The target is a bacterial DUF222 domain-containing protein, possibly just one domain of it.

Target sequence: MSTPQDPAAAGFTLLDRQDAADLATYVSRARSVDPQAAVRLQGLDRVLAAWVSVIHPAGLLDTAPVVLGLRTMGLAQSCDLDLTVAASAITDRLARVAAEPEPAQPSPVFLSAPPQQVSAAWAGIVAPRTGWSAAGTVASHRVHEVARRGVQAVADTVPPDAGAPVVQKVRSRVWGASSDWGPLDGPEIPDGAAFALDVLGFIPSAEPTVRVAVEQTGQWARLSTGAGHVLVKLPR

Starting binder sequence: DAIAFFISLLARLFRRFDDDDDSDDSRDRRFSRAFFDRAYRLFRAYFQENGFSFDGFSPSDFRSAFFLFVFFD

In silico complex, binder last:
């Protein structure tokens, strides 16, 4: 007897194809930063949290900030899975969903759990869920300016034939620095957060008046738009 | 800031529905596409009637912002 409980039936039920498309876009942007990117998919009751890392220390002596991307969305069924998987495994599954005919009515989308998990040093770094207080807002054009200046600084500093450790040291210095983002109540935000907001597509390029909400708890800052959130662990 | 206020108001309304009906069936309806479409239309109308701008705020943006509050308590 073939049981209807297929072992591959574990997974996440998203509310509709728009949420599936949004997740695919988000995870694809993480892959553009690192083709070997991992994604942590965390089900908490009816909420899916999808975590990626944009910047994190390569080793004990690396001063890079911890800069994580987060996208949250609803689940049609309660879920407590917590998986760290290759980003490519998620985009492959979502590409198959996108290839299916669009249903006549909005309907839930099942995202099966990839069978193999991967190890990611950043996946054990947990931002607090409580204690957040407002620290102000930042205009999206300021975020774009900080990100662009940092990208140019890395390009100007890294020799053309530099090896990965040299590249990482330059990235750690550039993205660990804190530019003038405008008036904020709280500690200085590493510029890597601006890079993450930009590269993950959380700020619209054509909308200079969109405001990024900034909140802080302990050594964490959270920068949020309607498209997603960046979490930065601040240096001591 | 206006978005944070709007979402906190929605979270309070969402919790009132939960308090009035504890059934799993009611929770399932609250996490449906139809629920969020109706909630979005109600809040869009509220903002427009009270002179707030709601330009460029899609139903998908509404759901995404809502789940920030649910995740972070």
């Amino acid at each position: 007897m073939s049981t209807p409980q297929d072992p591959a039936a574990a997974g996440f039920t998203l509310l509709d194809r728009q949420d599936a498309a949004d997740l695919a876009t988000y995870v694809s942007r993480a892959r553009s930063v690192d083709p070997q990117a991992a994604v942590r998919l965390q089900g908490l009751d009816r909420v899916l949290a999808a975590w990626v890392s944009v910047i994190h220390p390569a080793g004990l002596l690396d001063t890079a900030p911890v800069v994580l991307g987060l996208r949250t969305m609803g689940l049609a069924q309660s879920c407590d899975l917590d998986l760290t998987v290759a980003a490519s495994a998620i985009t492959d599954r979502l590409a198959r969903v996108a290839a299916e005919p669009e249903p006549a009515q909005p309907s839930p989308v099942f995202l099966s759990a990839p069978p193999q998990q991967v190890s990611a040093a950043w996946a054990g770094i947990v931002a607090p869920r409580t204690g957040w207080s407002a620290a102000g807002t930042v205009a999206s054009h300021r975020v774009h300016e900080v990100a662009r200046r940092g990208v140019q600084a890395v390009a100007d500093t890294v020799p053309p034939d530099a090896g990965a450790p040299v590249v990482q040291k330059v990235r750690s210095r550039v993205w660990g620095a804190s530019s003038d983002w405008g008036p904020l109540d709280g500690p200085e935000i590493p510029d890597g957060a601006a890079f993450a907001l930009d590269v993950l597509g959380f700020i619209p390029s054509a909308e200079p008046t969109v405001r990024v909400a900034v909140e802080q708890t302990g050594q964490w800052a959270r920068l949020s738009t309607g498209a997603g959130h960046v979490l930065v662990k601040l240096p001591r | 800031d206006a978005i944070a206020f709007f979402i906190s108001l929605l979270a309070r309304l969402f919790r009132r529905f939960d308090d009035d009906d504890d059934s799993d069936d009611s929770r399932d309806r609250r996490f449906s596409r139809a629920f969020f479409d109706r909630a979005y239309r109600l809040f869009r109308a509220y903002f427009q009637e009270n002179g707030f701008s709601f330009d460029g705020f899609s139903p998908s943006d509404f759901r995404s912002a809502f789940f920030l509050f649910v995740f972070f308590d």

Nothing here was measured at the bench: all structures and effects on binding are a model's predictions.

## Mutant 1: F57->Y

Q: F57 lies in a loop of the starting binder, which has no reliable placement on the target. Is the predicted effect of F57->Y on affinity enhancing, neutral or detrimental?

A: Detrimental. The added hydroxyl leaves the placement uncertain, so contacts cannot explain the drop. The starting binder remains the current lead.

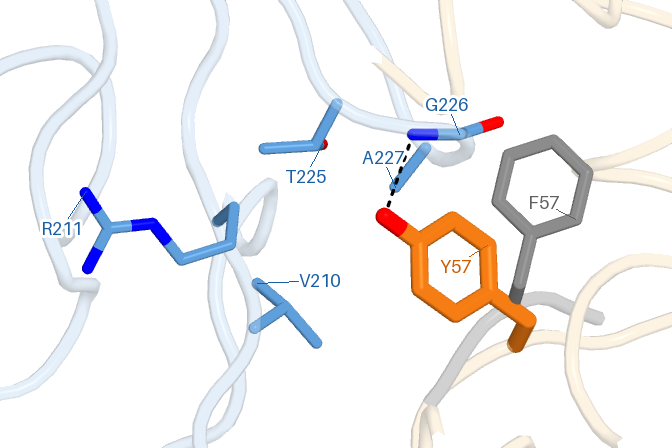
F57->Y near target T225, G226 and A227, with the old binder overlaid on the new pose; in all close-ups the old side chain is gray, the new one orange and target residues blue. Each close-up shows one of several predicted models, with close polar atoms joined by dashes; the text goes by what most predictions agree on, which may be fewer bonds.

## Mutant 2: V70->Y

Q: V70, in the binder's fourth helix, has no contacts that can be trusted. Is V70->Y predicted to strengthen or weaken binding?

A: It is predicted to strengthen it. The binder now takes a defined position, with Y70 resting against V47 on a target strand. The ring probably reaches nonpolar surface that the shorter valine could not. This mutant becomes the current lead.

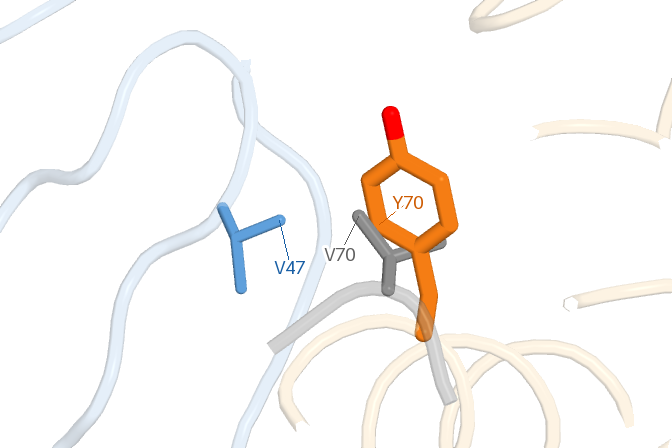
V70->Y with target V47.

## Mutant 3: F72->W

Q: Binder F72, also in the fourth helix, nestles among target L70, R129, W132, R222 and H229. How does F72->W affect recognition of the target?

A: Predicted recognition suffers badly, and the model can no longer place the binder reliably. Tryptophan's double ring may be too bulky for a site that accommodates phenylalanine. F72 stays.

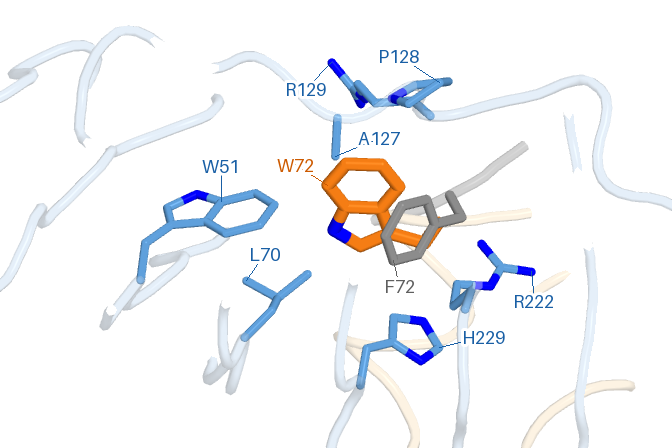
F72->W with target residues including L70, R129, R222 and H229.

## Mutant 4: R27->H

Q: R27, in the binder's second helix, forms a salt bridge with target D45, close to the positive charge of target R46. After R27->H, does the binder attach better?

A: No, it is predicted to attach less well. H27 leans on R46, but the bridge is gone. Histidine is shorter and mostly uncharged, and pairing with D45 seems to be worth more than relieving the repulsion. R27 is kept.

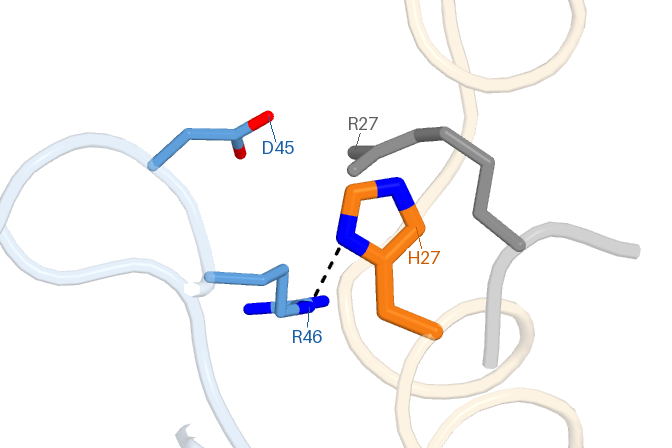
R27->H with target D45 and R46.

## Mutant 5: F57->Y and A65->L

Q: Binder F57 makes no lasting contact with the target, while A65 in the fourth helix just grazes target G226. How would you classify the effect of F57->Y with A65->L on affinity?

A: Detrimental, by prediction, and the binding pose becomes uncertain. Leucine might crowd the target loop around G226, but the two effects cannot be separated. The current lead is unchanged.

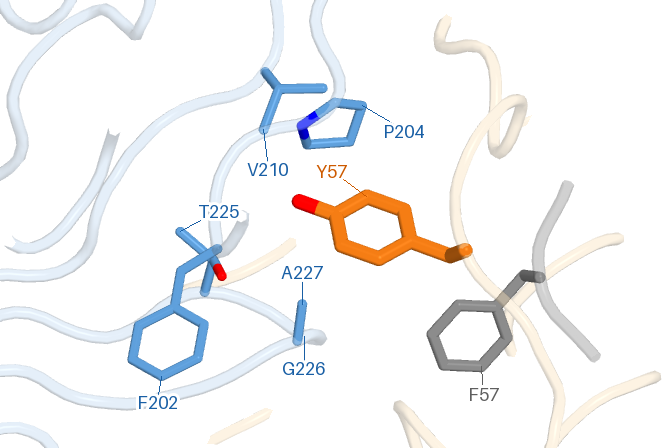
F57->Y with target residues including P204, G226 and A227.

## Mutant 6: F31->I and R33->F

Q: Binder F31, in the second helix, lies against target R46. R33, in the third, touches target P106 and forms a salt bridge with target D16. Should F31->I with R33->F strengthen or weaken binding?

A: The pair is predicted to weaken it greatly, leaving no dependable pose. One mutation removes a ring beside an arginine and the other a charge beside an aspartate, so either could be responsible. Neither is kept.

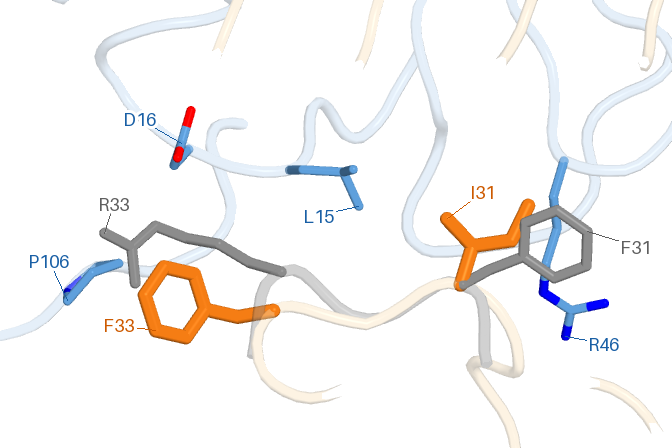
R33->F and F31->I with target L15, D16, R46 and P106.

## Mutant 7: F31->K

Q: Can you help me understand what F31->K alone does to recognition, given that the binder's F31 ring rests on target R46?

A: Recognition falls sharply in the prediction, and the binder's position is no longer clear. An aromatic face can sit favorably against arginine, whereas lysine probably repels it. Losing the ring may also have hurt the mutant carrying isoleucine here. F31 stays.

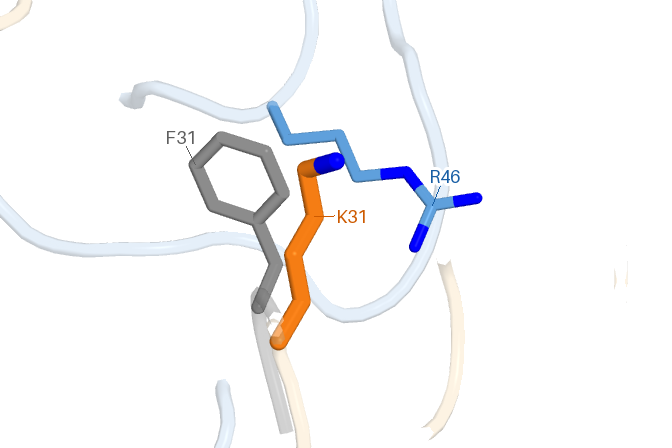
F31->K with target R46.

## Mutant 8: D28->I

Q: D28, in the binder's second helix, forms a salt bridge with target R46. Could you say whether the binder attaches better after D28->I?

A: No, modelled attachment is poorer. I28 only brushes R46. Binder D18 takes up a bridge to R46 and binder F31 gains contact with target L15, but binder R30 now brings a positive charge near R46. These shifts apparently fail to make up for the original charge pair, and D28 is retained.

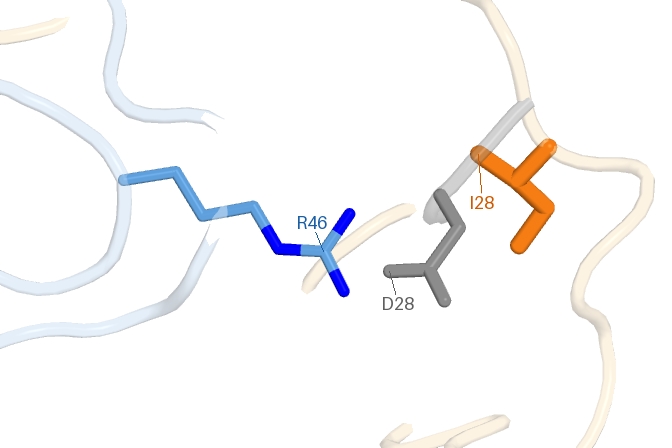
D28->I with target R46.

## Mutant 9: D28->H and F72->I

Q: Binder D28 pairs with target R46, and F72 occupies the site lined by target L70, R129, W132, R222 and H229. Is D28->H with F72->I enhancing, neutral or detrimental for affinity?

A: Strongly detrimental in the model, with no trustworthy pose. Histidine lacks the negative charge, and isoleucine may fill the site less well than a flat ring. Their shares of the loss are unknown, and both are dropped.

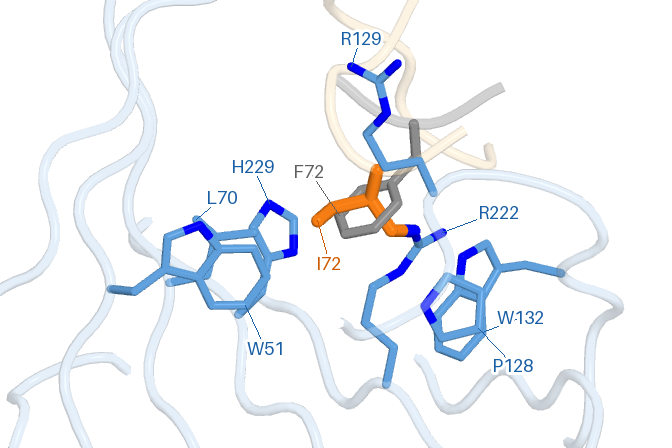
F72->I with target residues including L70, R129, W132, R222 and H229.

## Mutant 10: A65->L and F67->I

Q: In the binder's fourth helix, A65 skims target G226. F67 contacts target V47, T72, M73 and G74, and its backbone hydrogen-bonds to T72. Does predicted binding strengthen or weaken with A65->L and F67->I?

A: It weakens greatly, and the placement becomes unreliable. A branched isoleucine may cover less of this surface than the ring does, though A65->L also appeared in an earlier weakened mutant and could contribute. The current lead stands.

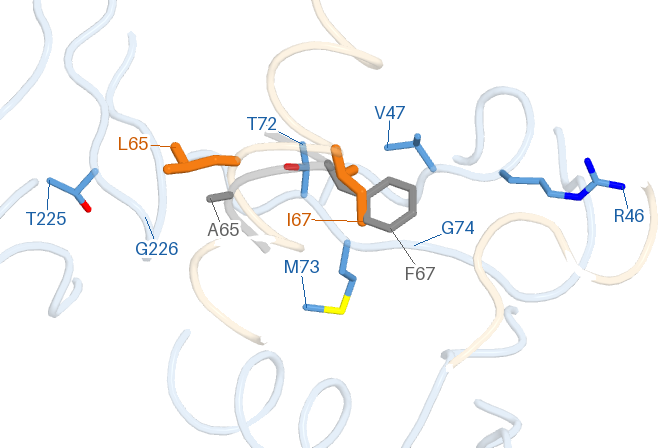
F67->I and A65->L with target residues including V47, T72, M73, G74 and G226.

## Mutant 11: D28->S and D73->S

Q: Binder D28 bridges to target R46. D73, the binder's last residue, touches target T130 and makes a backbone-to-backbone hydrogen bond with target R129. What do D28->S and D73->S mean for recognition?

A: Predicted recognition suffers heavily, and no clear pose survives. Both mutations remove negative charge near target arginines, a plausible cause, though this mutant cannot show which matters more. Both aspartates stay.

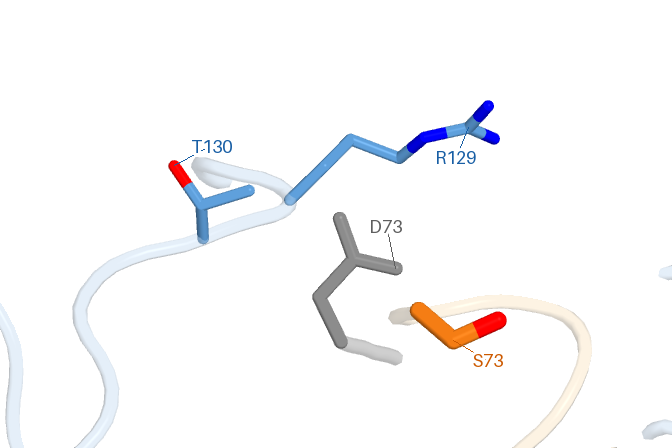
D73->S with target R129 and T130.

## Mutant 12: R33->E and S60->G

Q: Binder R33 contacts target P106 and pairs with target D16, while S60 in the fourth helix hydrogen-bonds to target D22. Is attachment better after R33->E with S60->G?

A: No, it is predicted to be much worse, with the binder's position in doubt. Glutamate would repel D16, and glycine both removes a hydroxyl and tends to loosen helices. Either could account for the loss, and neither is adopted.

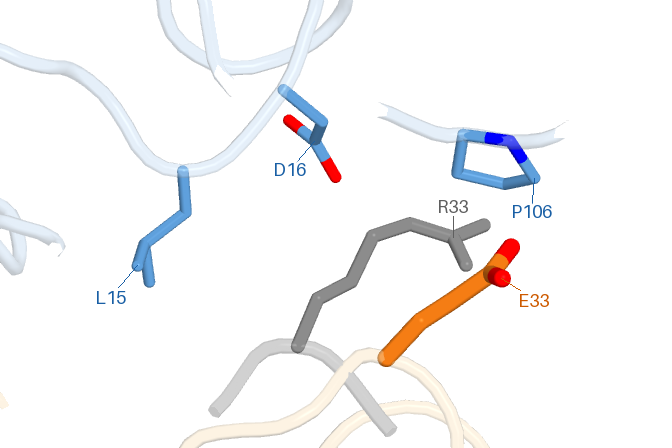
R33->E with target L15, D16 and P106.

## Mutant 13: F57->Y and L68->S

Q: Binder F57 has no steady target partner. L68, in the fourth helix, lies against target A227, G228 and H229, with backbone hydrogen bonds to target T72 and H229. How would you classify F57->Y with L68->S for affinity?

A: Strongly enhancing, by prediction. Y57 settles against target G226. S68 keeps the backbone bond to T72, still touches H229, and hydrogen-bonds to both through its side chain. Meanwhile binder F67 stops packing against target T72, and binder F72 against target W132.

A small hydroxyl plausibly suits these polar neighbors better than leucine. F57->Y did not help in earlier mutants, but L68->S is never tried alone, so the gain belongs to the pair. Both join V70->Y in the current lead.

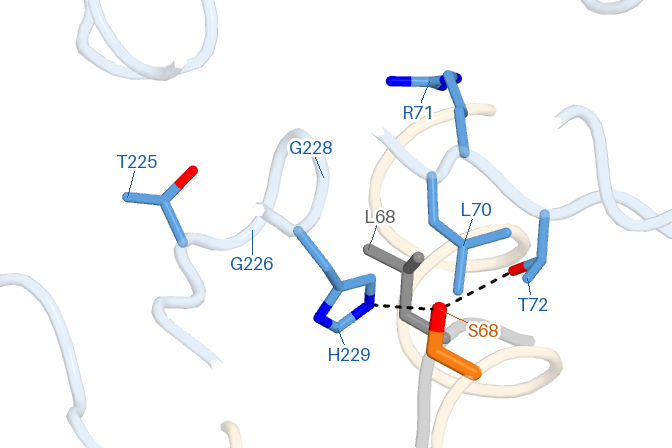
L68->S with target residues including T72, G228 and H229.

## Mutant 14: F14->L

Q: F14, in the binder's first helix, has no persistent contact with the target. Is F14->L expected to strengthen or weaken binding?

A: It is expected to weaken it greatly. L14 also stays clear of the target, while binder F71 loses contact with target Q42. Direct contacts do not explain so large a drop; F14 may support the binder's own fold. It is kept.

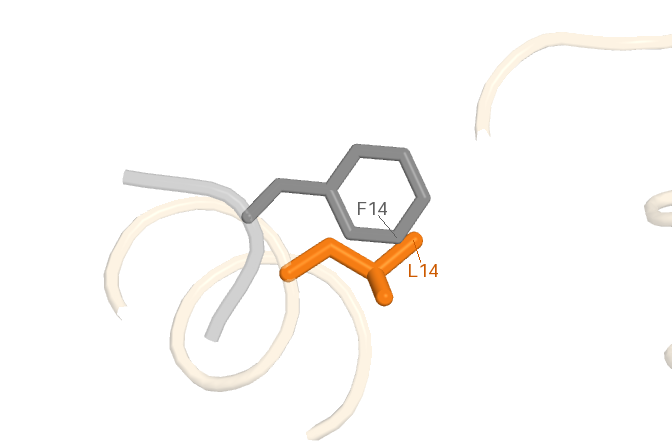
F14->L, with no target residue near enough to draw.

## Mutant 15: N50->R

Q: N50, in the binder's third helix, makes no regular contact with the target. What does N50->R do to recognition?

A: Predicted recognition looks essentially the same. R50 finds no lasting partner either, so its added length and charge probably have little to act on. The current lead keeps N50.

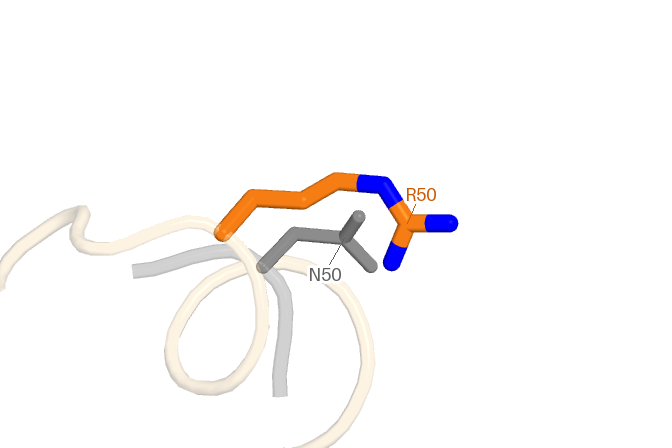
N50->R, with no target residue close enough to show.

## Mutant 16: F14->L and D61->E

Q: Binder F14 has no steady target contact. D61, in the fourth helix, forms a salt bridge with target R71 near the negative charge of target D22. Does the binder attach better with F14->L and D61->E?

A: No, it attaches far less well in the model. E61 rests on target G226 instead of bridging to R71. L14 stays out of contact, and binder F71 again loses target Q42. F14->L caused a large drop by itself, so the cost of the longer acid is unclear. Neither is carried forward.

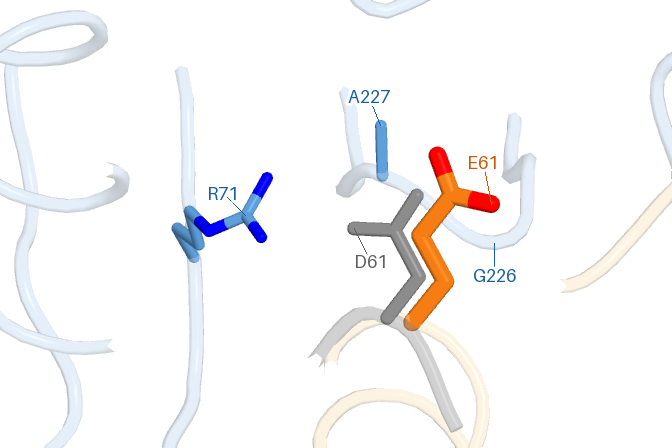
D61->E with target R71, G226 and A227.

## Mutant 17: D73->S

Q: In the current lead, the binder's terminal D73 only lightly touches target T130. Is D73->S alone enhancing, neutral or detrimental for affinity?

A: Predicted to be strongly detrimental. S73 still grazes T130. Binder Y57 gains contact with target P204 and A227 and a hydrogen bond to the G226 backbone, while binder D18 and R27 move away from like charges on target D45 and R46. These changes do not explain the loss, though longer-range attraction to the nearby target arginines might. D73 stays.

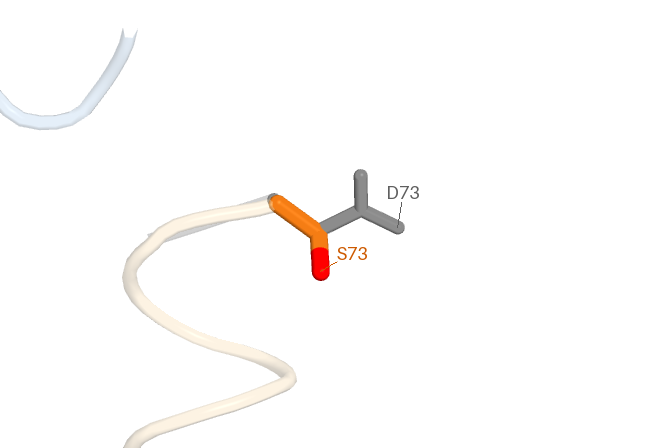
D73->S, with no target residue within drawing range.

## Mutant 18: S60->R

Q: Binder S60 hydrogen-bonds to D22 on a target helix. Is S60->R predicted to strengthen or weaken binding?

A: It is predicted to weaken it greatly. R60 presses against target Q18 and D22 without forming a salt bridge. Binder R33 gains a bridge to target D16, and binder F67 and F71 gain contact with target L15 and T72, respectively. However, binder D61 shifts away from target D22 and loses its bridge to target R71, and binder S64 loses its backbone bond to target T72.

Arginine's bulk probably displaces the helix. Since glycine was also part of a weakened mutant, a small hydrogen-bonding side chain looks best suited here. S60 is kept.

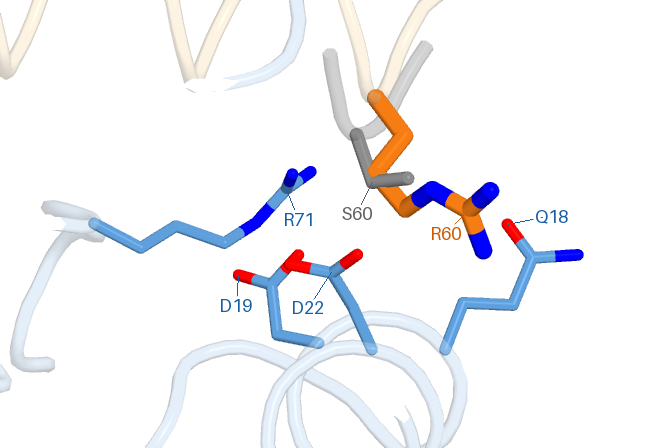
S60->R with target Q18, D19, D22 and R71.

## What the target wants

The best design is mutant 13, carrying F57->Y, L68->S and V70->Y. It is predicted to bind far better than the starting binder, with a confidently modelled interface.

Final binder sequence: DAIAFFISLLARLFRRFDDDDDSDDSRDRRFSRAFFDRAYRLFRAYFQENGFSFDGYSPSDFRSAFFSFYFFD

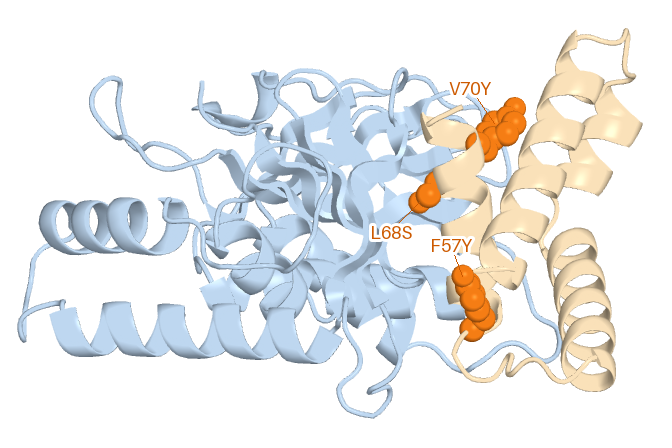
The whole final complex, with the target pale blue, the binder pale orange and side chains that differ from the start as orange spheres.

The predictions favor an interface built on aromatic side chains in the binder's fourth helix. F67 covers target V47, M73 and G74, and Y70 rests on target V47 while hydrogen-bonding to D45. F71, never mutated, spans target Q42, L44, V47, A49, W51 and R129. F72 fits among target L70, R129, R222, H229 and L231.

Along the same helix, the predictions favor small polar residues: S60 facing target D22, S64 at target T72, and S68 at target T72 and H229. S68 is favored together with Y57, which lies on target G226.

Around this core, they favor matched charges, with binder R27 against target D45 and binder D28 against target R46, which also wants the ring of F31. Binder D61 pairs with target R71, binder R63 pairs with target D16 and D19, and binder R33 lies on target D16 and P106, although none of these three is tested alone.

The predictions argue against tryptophan at binder position 72, arginine at 60, lysine at 31 and losing the charges at 27 or 28. They also favor keeping F14 and D73, even though these residues make little or no steady contact with the target.